Substitutions in a minibinder against a DUF1488 domain-containing protein

The target was a DUF1488 domain-containing protein from Alphaproteobacteria.

Target sequence: METGTGAAGTGDGQPVWRQDIEALAFRPPGHDGRCAVHRLAFRTLIGGGQPPAAAECLAYFRLHRPAFERAAADKIARRGLPPDASLHLTSRDVGRAMTAEATDTGTAGAGAGRRVN

Starting minibinder sequence: SSPERELAFSESFESDIIEEIALEKEARHGIPARDVIDYVRERGLGVELRRALRSGDTARFERIVERIAREVAAR

Predicted complex (target, then binder):
Amino acid sequence: METGTGAAGTGDGQPVWRQDIEALAFRPPGHDGRCAVHRLAFRTLIGGGQPPAAAECLAYFRLHRPAFERAAADKIARRGLPPDASLHLTSRDVGRAMTAEATDTGTAGAGAGRRVN
Amino acid sequence: SSPERELAFSESFESDIIEEIALEKEARHGIPARDVIDYVRERGLGVELRRALRSGDTARFERIVERIAREVAAR
Repeated sequence: METGTGAAGTGDGQPVWRQDIEALAFRPPGHDGRCAVHRLAFRTLIGGGQPPAAAECLAYFRLHRPAFERAAADKIARRGLPPDASLHLTSRDVGRAMTAEATDTGTAGAGAGRRVN
Repeated sequence: SSPERELAFSESFESDIIEEIALEKEARHGIPARDVIDYVRERGLGVELRRALRSGDTARFERIVERIAREVAAR
């Protein structure tokens, strides 16, 4: 039983569901504070009829992690947050990050919108 | 673990959850998000929303959200 417990990473980069605020929390790369995303933001992003369960929010986050991480970085910069500040993301914050990712990946100047499929 | 960190998290969360409720109601029902935000702030409902979330009473939270949409539409 005992052995090698520890590893699998409840650590710095792993998302955690916070029941007390019904949100997924993660640590943005290069930041000391935590970033939270509420279940309602996932509902908006996913577009389903029912509020997503914690496992569904986690799966969606893992599938789209780069957008969430960019959204956090963008909001930290825009708000001038110190390195240890906590923050939250709305569905709008994530959507803006998706557009910024499309722009950075070579659609620069196209301006038509995001490349999110 | 510090209570101050949880409180600061809750204060920032309250503002963003109000915005997310407004965005969700606009997307699903066509109610202008600004009207939802203004209503919640005028009535001080952010505290009650936070209380419902912290208690884990999801049904109460959803009922408050539904009431907000109904009352904004009735104005």

All structures and binding outcomes described here were computed predictions, not laboratory measurements.

Mutant 1. The substitutions E6P, E24A and F61T were evaluated together, and the mutant was predicted to bind more loosely than the current lead, at this point the starting design. Binder Glu24, in helix 1, had formed a salt bridge with target Arg43, and binder Phe61, in helix 4, had rested against target Leu40. Glu6, in the binder's N-terminal loop, had no consistent partner. The mutant could not be placed reliably on the target. Removing both a charge pair and a large hydrophobic surface may have been responsible, but the effects could not be separated.

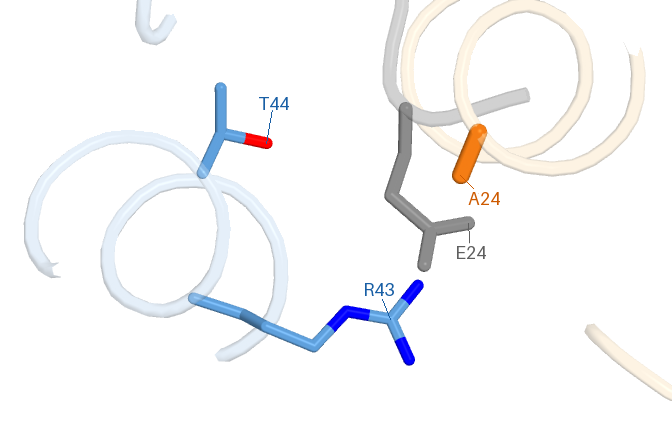
E24A is shown with target Arg43 and Thr44, with the old side chain gray, the new one orange and target residues blue, as in all the close-ups. Dashes in these pictures mark polar contacts in a single prediction; the description keeps to bonds found in a majority of the models.

Mutant 2. Following I17N, predicted affinity fell sharply relative to the current lead. Ile17, in binder helix 1, had packed against target His38, and with asparagine there no dependable complex emerged. Asparagine is similar in size but polar, and burying its amide without hydrogen-bond partners is costly. This single change suggested that the position needed a nonpolar side chain.

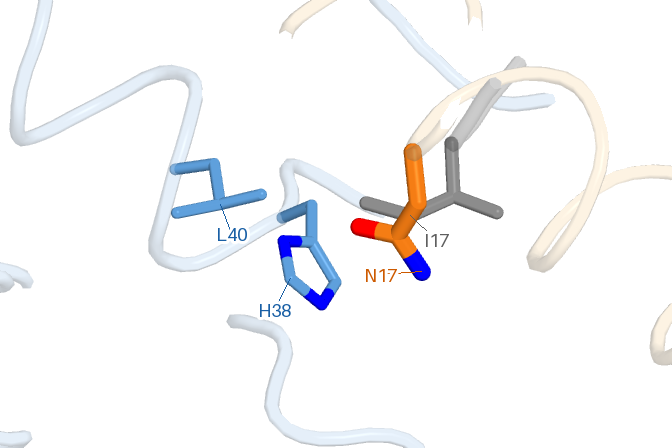
I17N is shown with target His38 and Leu40.

Mutant 3. When E24L, F61V and E62R were modeled together, the complex was destabilized, and its arrangement was uncertain. Leucine could not reproduce the salt bridge from binder Glu24 to target Arg43, and valine offered less surface than Phe61 had presented to target Leu40. Binder Glu62, in helix 4, had only grazed target Pro51. Positions 24 and 61 had also changed in mutant 1, which cast suspicion on them without isolating either.

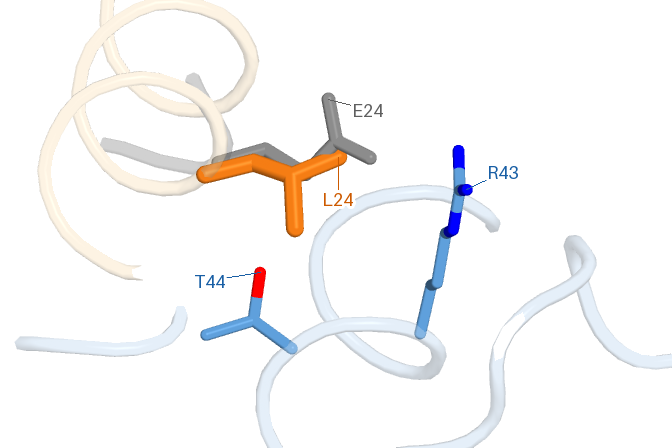
E24L is shown with target Arg43 and Thr44.

Mutant 4. The E20M mutant was predicted to bind about as tightly as the current lead. Glu20, in binder helix 1, had lain against target Leu40 and Ala41 while hydrogen-bonding to Thr44 and to both the side chain and backbone of Ser91. Methionine gave up those bonds, kept the packing and reached target His38. Elsewhere, binder Leu7 met target Ile21 and binder Asp16 paired with target Arg79, although binder Lys25 approached the similarly charged target Arg43. The added contacts apparently offset the lost hydrogen bonds, and Glu20 stayed in the lead.

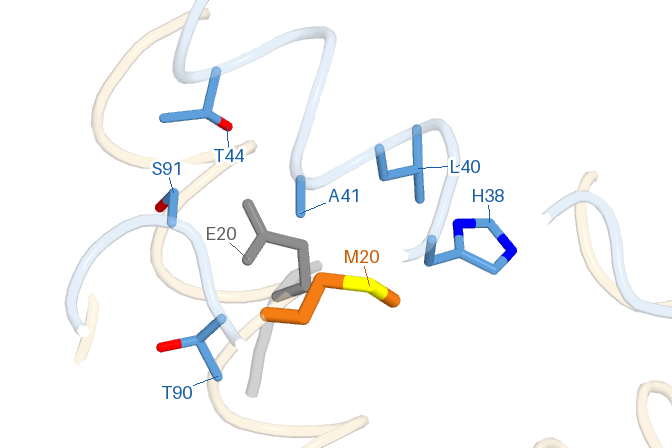
E20M is shown with target His38, Leu40, Ala41, Thr44, Thr90 and Ser91.

Mutant 5. With E6Q, S12Y and I17Q, computed affinity dropped far below that of the current lead, and no binding mode could be assigned with confidence. Binder Glu6 had lacked a stable contact, and Ser12 had only brushed target His88. Tyrosine added considerable bulk at position 12, while glutamine put an amide where Ile17 had met target His38. The latter echoed I17N and was a plausible cause, though it was not tested alone.

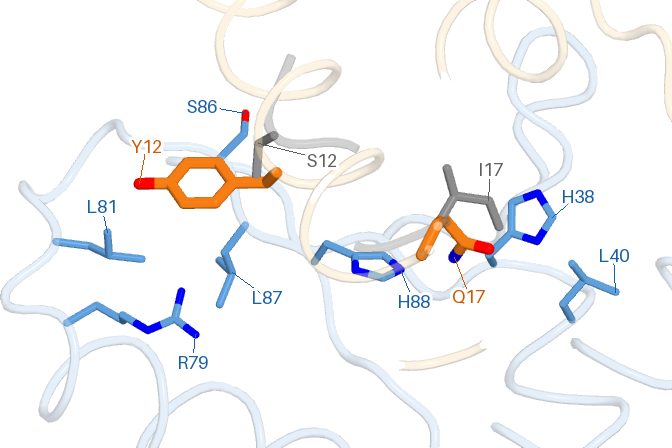
S12Y and I17Q are shown with target residues including His38, Leu40, Arg79 and His88.

Mutant 6. When F13L, E24D and R28K were modeled in helix 1, the stability of the complex was essentially unaffected. Binder Phe13 had packed against target Ile21, His38 and His88, with a backbone hydrogen bond to His88, and leucine kept only the Ile21 contact. The shorter Asp24 lost the bridge to target Arg43, while Lys28 avoided the repulsion that binder Arg28 had faced from the same residue. The binder shifted, so that its Asp16 left target Lys75 to touch His38 and hydrogen-bond to His88. Binder Ile17 also met target Leu40, and binder Thr58 lost its hydrogen bond to target Glu22. The new position seemed to trade one set of contacts for another, and the substitutions were not kept.

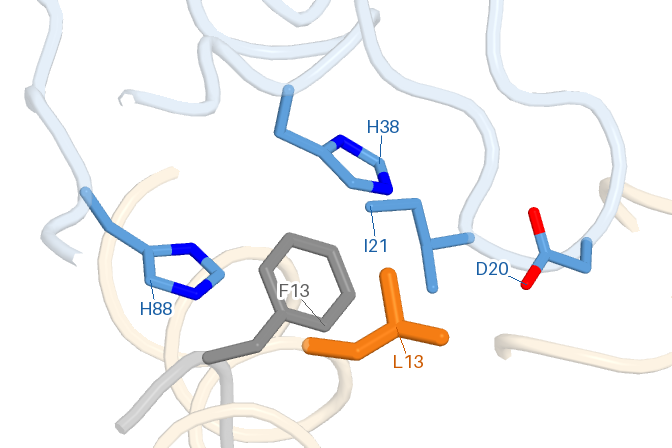
F13L is shown with target Asp20, Ile21, His38 and His88.

Mutant 7. E20N gave a binder predicted to hold the target about as well as the current lead did. The shorter, neutral side chain lost the contacts of Glu20 with target Leu40 and Thr44. It packed instead against target Ala41 and Thr90 and hydrogen-bonded to the backbone of Leu89 and Ser91. As with methionine, the site appeared not to require a negative charge. The lead was unchanged.

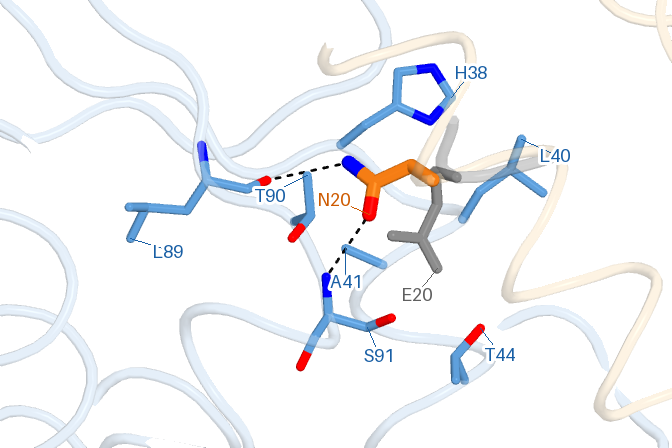
E20N is shown with target residues including Ala41, Thr44, Leu89, Thr90 and Ser91.

Mutant 8. Predicted affinity decreased after A8V, T58S and A69K, with the current lead as reference. Binder Ala8, in the N-terminal loop, and Ala69, in helix 4, had made no lasting contact with the target. Thr58, also in helix 4, had hydrogen-bonded to target Glu22, and serine retained a hydroxyl capable of doing so. The mutant had no well-defined placement, and the earlier contacts did not explain the loss.

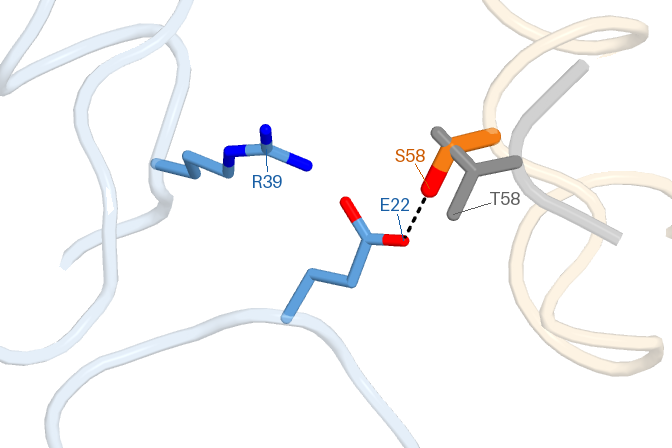
T58S is shown with target Glu22 and Arg39.

Mutant 9. When E20H, L23G and E24Y were modeled, the complex was severely destabilized and its geometry was unresolved. Rings replaced binder Glu20, with its bonds to target Thr44 and Ser91, and binder Glu24, the partner of target Arg43. Glycine removed the side chain that Leu23 had laid against target Arg92, and it also tends to weaken helices. Any of these changes along helix 1 could have contributed.

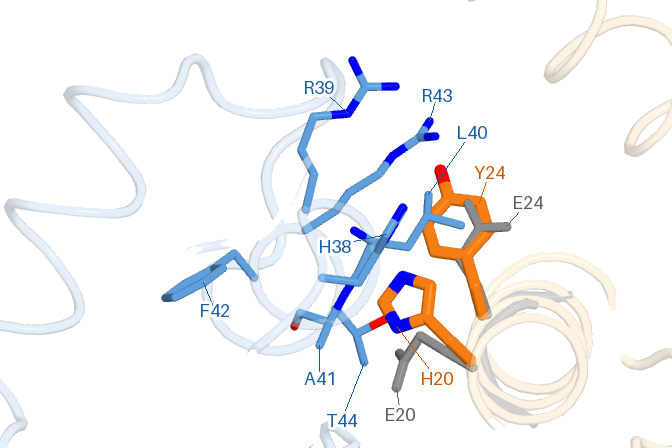
E20H and E24Y are overlaid on the earlier design's pose, with target residues including Leu40, Ala41, Arg43 and Thr44.

Mutant 10. The combination of E4N, S12A and E20Q was predicted to bind more tightly than the current lead. Binder position 4, in the N-terminal loop, had no steady partner before or after, and position 12 exchanged a glancing contact with target His88 for one with Arg79. Gln20 preserved the packing and hydrogen bonds of glutamate, while adding a bond to the backbone of target Leu40 and packing against Thr90. An amide of the same length can donate as well as accept hydrogen bonds, which probably suited this site, although E20Q was never isolated. Binder Asp16 also gained a salt bridge to target Arg79 and binder Glu24 met target Leu40, while binder Lys25 came near the positive charge of target Arg43. All three substitutions were carried forward in the new lead.

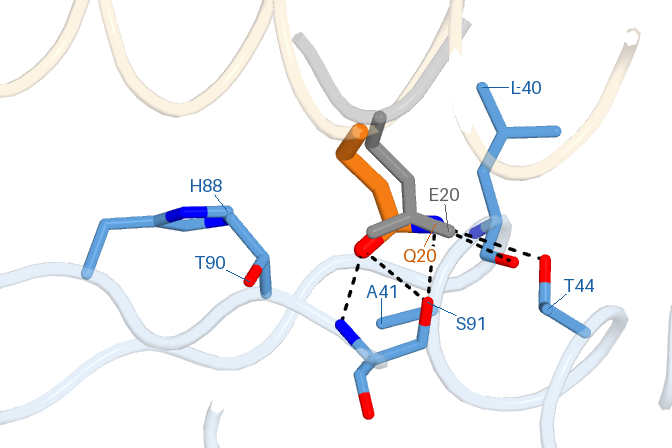
E20Q is shown with target Leu40, Ala41, Thr44, His88, Thr90 and Ser91.

Mutant 11. Following D16I, computed affinity declined relative to the current lead. Asp16, in binder helix 1, had formed salt bridges with target Lys75 and Arg79, and isoleucine retained only its packing against His88. The binder's Gln20, Arg28 and Thr58 also lost packing against target Thr90, Arg43 and Glu22, respectively. New contacts from binder Phe13 to target Ile21 and from binder Glu26 to target Arg92 apparently did not compensate. This basic patch seemed to favor a carboxylate.

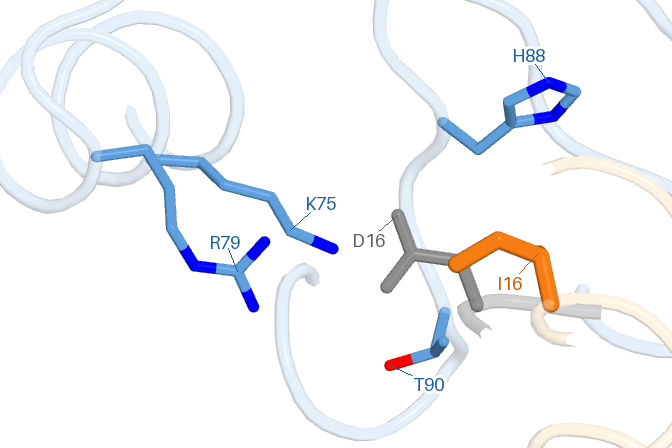
D16I is shown with target Lys75, Arg79, His88 and Thr90.

Mutant 12. When E62Y was modeled, the complex was about as stable as that of the current lead. In the lead, binder Glu62 sat near the like charge of target Glu22. Tyrosine replaced that repulsion with a hydrogen bond and packed against target Leu40 and Pro51. However, binder Asp16 lost its bridge to target Arg79, and binder Gln20 and Glu24 lost their packing against target Thr90 and Leu40. The gains and losses appeared to cancel, and tyrosine was not adopted.

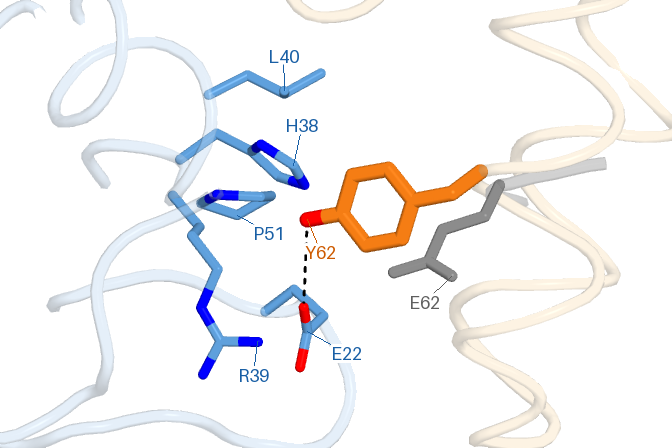
E62Y is shown with target Glu22, His38, Arg39, Leu40 and Pro51.

Mutant 13. The E19P mutant was predicted to be a much looser binder than the current lead. Binder Glu19 had packed against target Thr90 and formed a salt bridge with Arg92, and the mutant found no convincing position on the target. Besides removing the charge, proline lacks the backbone NH needed within a helix, so it probably distorted helix 1, which carried most of the interface.

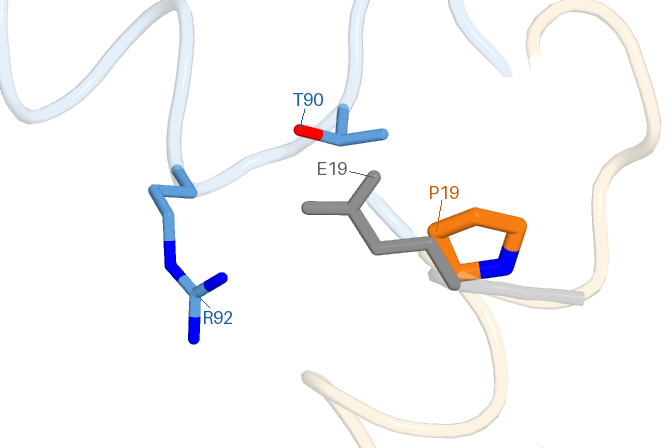
E19P is overlaid on the earlier design's pose, with target Thr90 and Arg92.

Mutant 14. Predicted affinity fell steeply from that of the current lead after E19Q, L23F and E24D. Binder Gln19 lost the bridge to target Arg92 and scarcely reached Thr90, while the larger Phe23 lay against both. Binder Asp24 kept the bridge to target Arg43 but lost the packing of Glu24 against Leu40 and Arg43. Since E24D had been tolerated in the different setting of mutant 6, the lost charge at position 19 or the bulk at position 23 seemed the likelier cause.

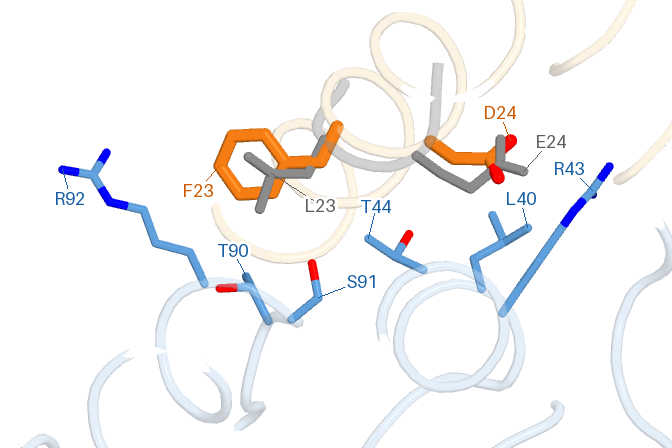
L23F and E24D are shown with target residues including Leu40, Arg43, Thr90 and Arg92.

Mutant 15. When E62R was modeled alone, the complex was greatly stabilized relative to the current lead. The charge reversal turned the repulsion between binder position 62 and target Glu22 into a salt bridge, despite placing the arginine near target Arg39. Binder Glu6 and Ala8 also gained backbone hydrogen bonds to target Ser86, and binder Phe13 packed against target Ala36. Because tyrosine had relieved the same repulsion without net benefit, the charge pair and the accompanying contacts probably mattered. E62R had also been present in mutant 3, where the changes at positions 24 and 61, or the earlier background, may have masked its effect. This mutant became the lead.

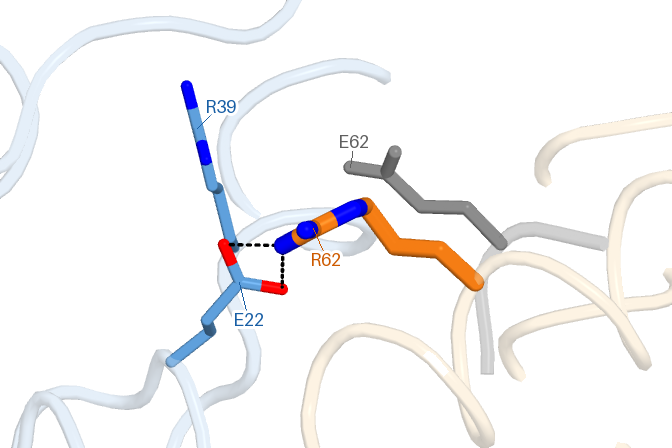
E62R is shown with target Glu22 and Arg39.

Mutant 16. The mutant bearing S1T, F13M and E24K was predicted to bind far more loosely than the current lead, and no trustworthy complex was obtained. Binder Ser1, at the N terminus, had no regular partner. Flexible methionine replaced the Phe13 ring that had packed against target Ala36, Leu87 and His88, and Lys24 put a positive charge where glutamate had paired with target Arg43. Mutant 6 had tolerated leucine at position 13 and loss of the bridge, so outright repulsion was a plausible, though unproven, explanation.

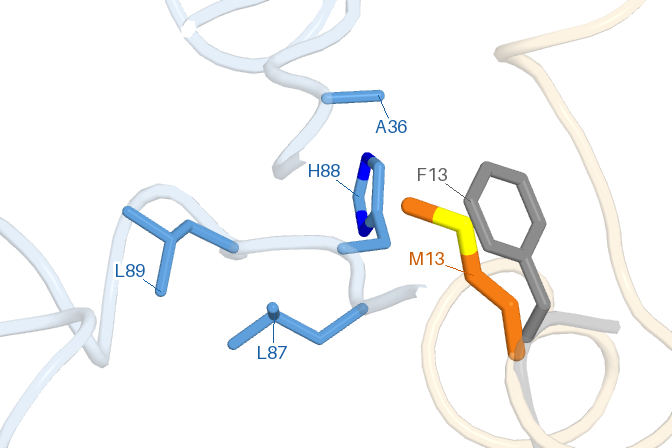
F13M is overlaid on the earlier design's pose, with target Ala36, Leu87, His88 and Leu89.

The best design overall was mutant 15, which carried E4N, S12A, E20Q and E62R. It was predicted to bind far better than the starting design, with a confidently modeled interface.

Final sequence: SSPNRELAFSEAFESDIIEQIALEKEARHGIPARDVIDYVRERGLGVELRRALRSGDTARFRRIVERIAREVAAR

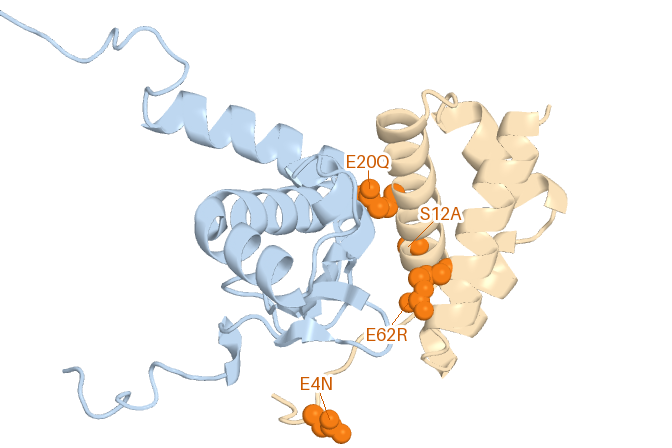
The final complex is shown with the target pale blue, the binder pale orange and the side chains that differ from the start as orange spheres.

The predictions favored a binder whose helix 1 matched the target's basic residues with acids: Asp16 for target Lys75 and Arg79, Glu19 for Arg92 and Glu24 for Arg43. Between these, they favored nonpolar side chains, with Ile17 against target His38 and His88, Phe13 against Ala36, Leu87 and His88, and Leu23 against Arg92. Binder position 20 tolerated several chemistries, but the best design used glutamine to hydrogen-bond with target Leu40, Thr44 and Ser91. On helix 4, the clearest single gain came from Arg62 opposite target Glu22, next to Phe61, which finally packed against target His38.

The predictions disfavored a polar amide at binder position 17, isoleucine in place of the acid at 16 and proline within helix 1. Less certainly, since the evidence came from combined substitutions, they disfavored smaller side chains at 61, a neutral residue at 19, glycine or phenylalanine at 23 and a positive charge at 24.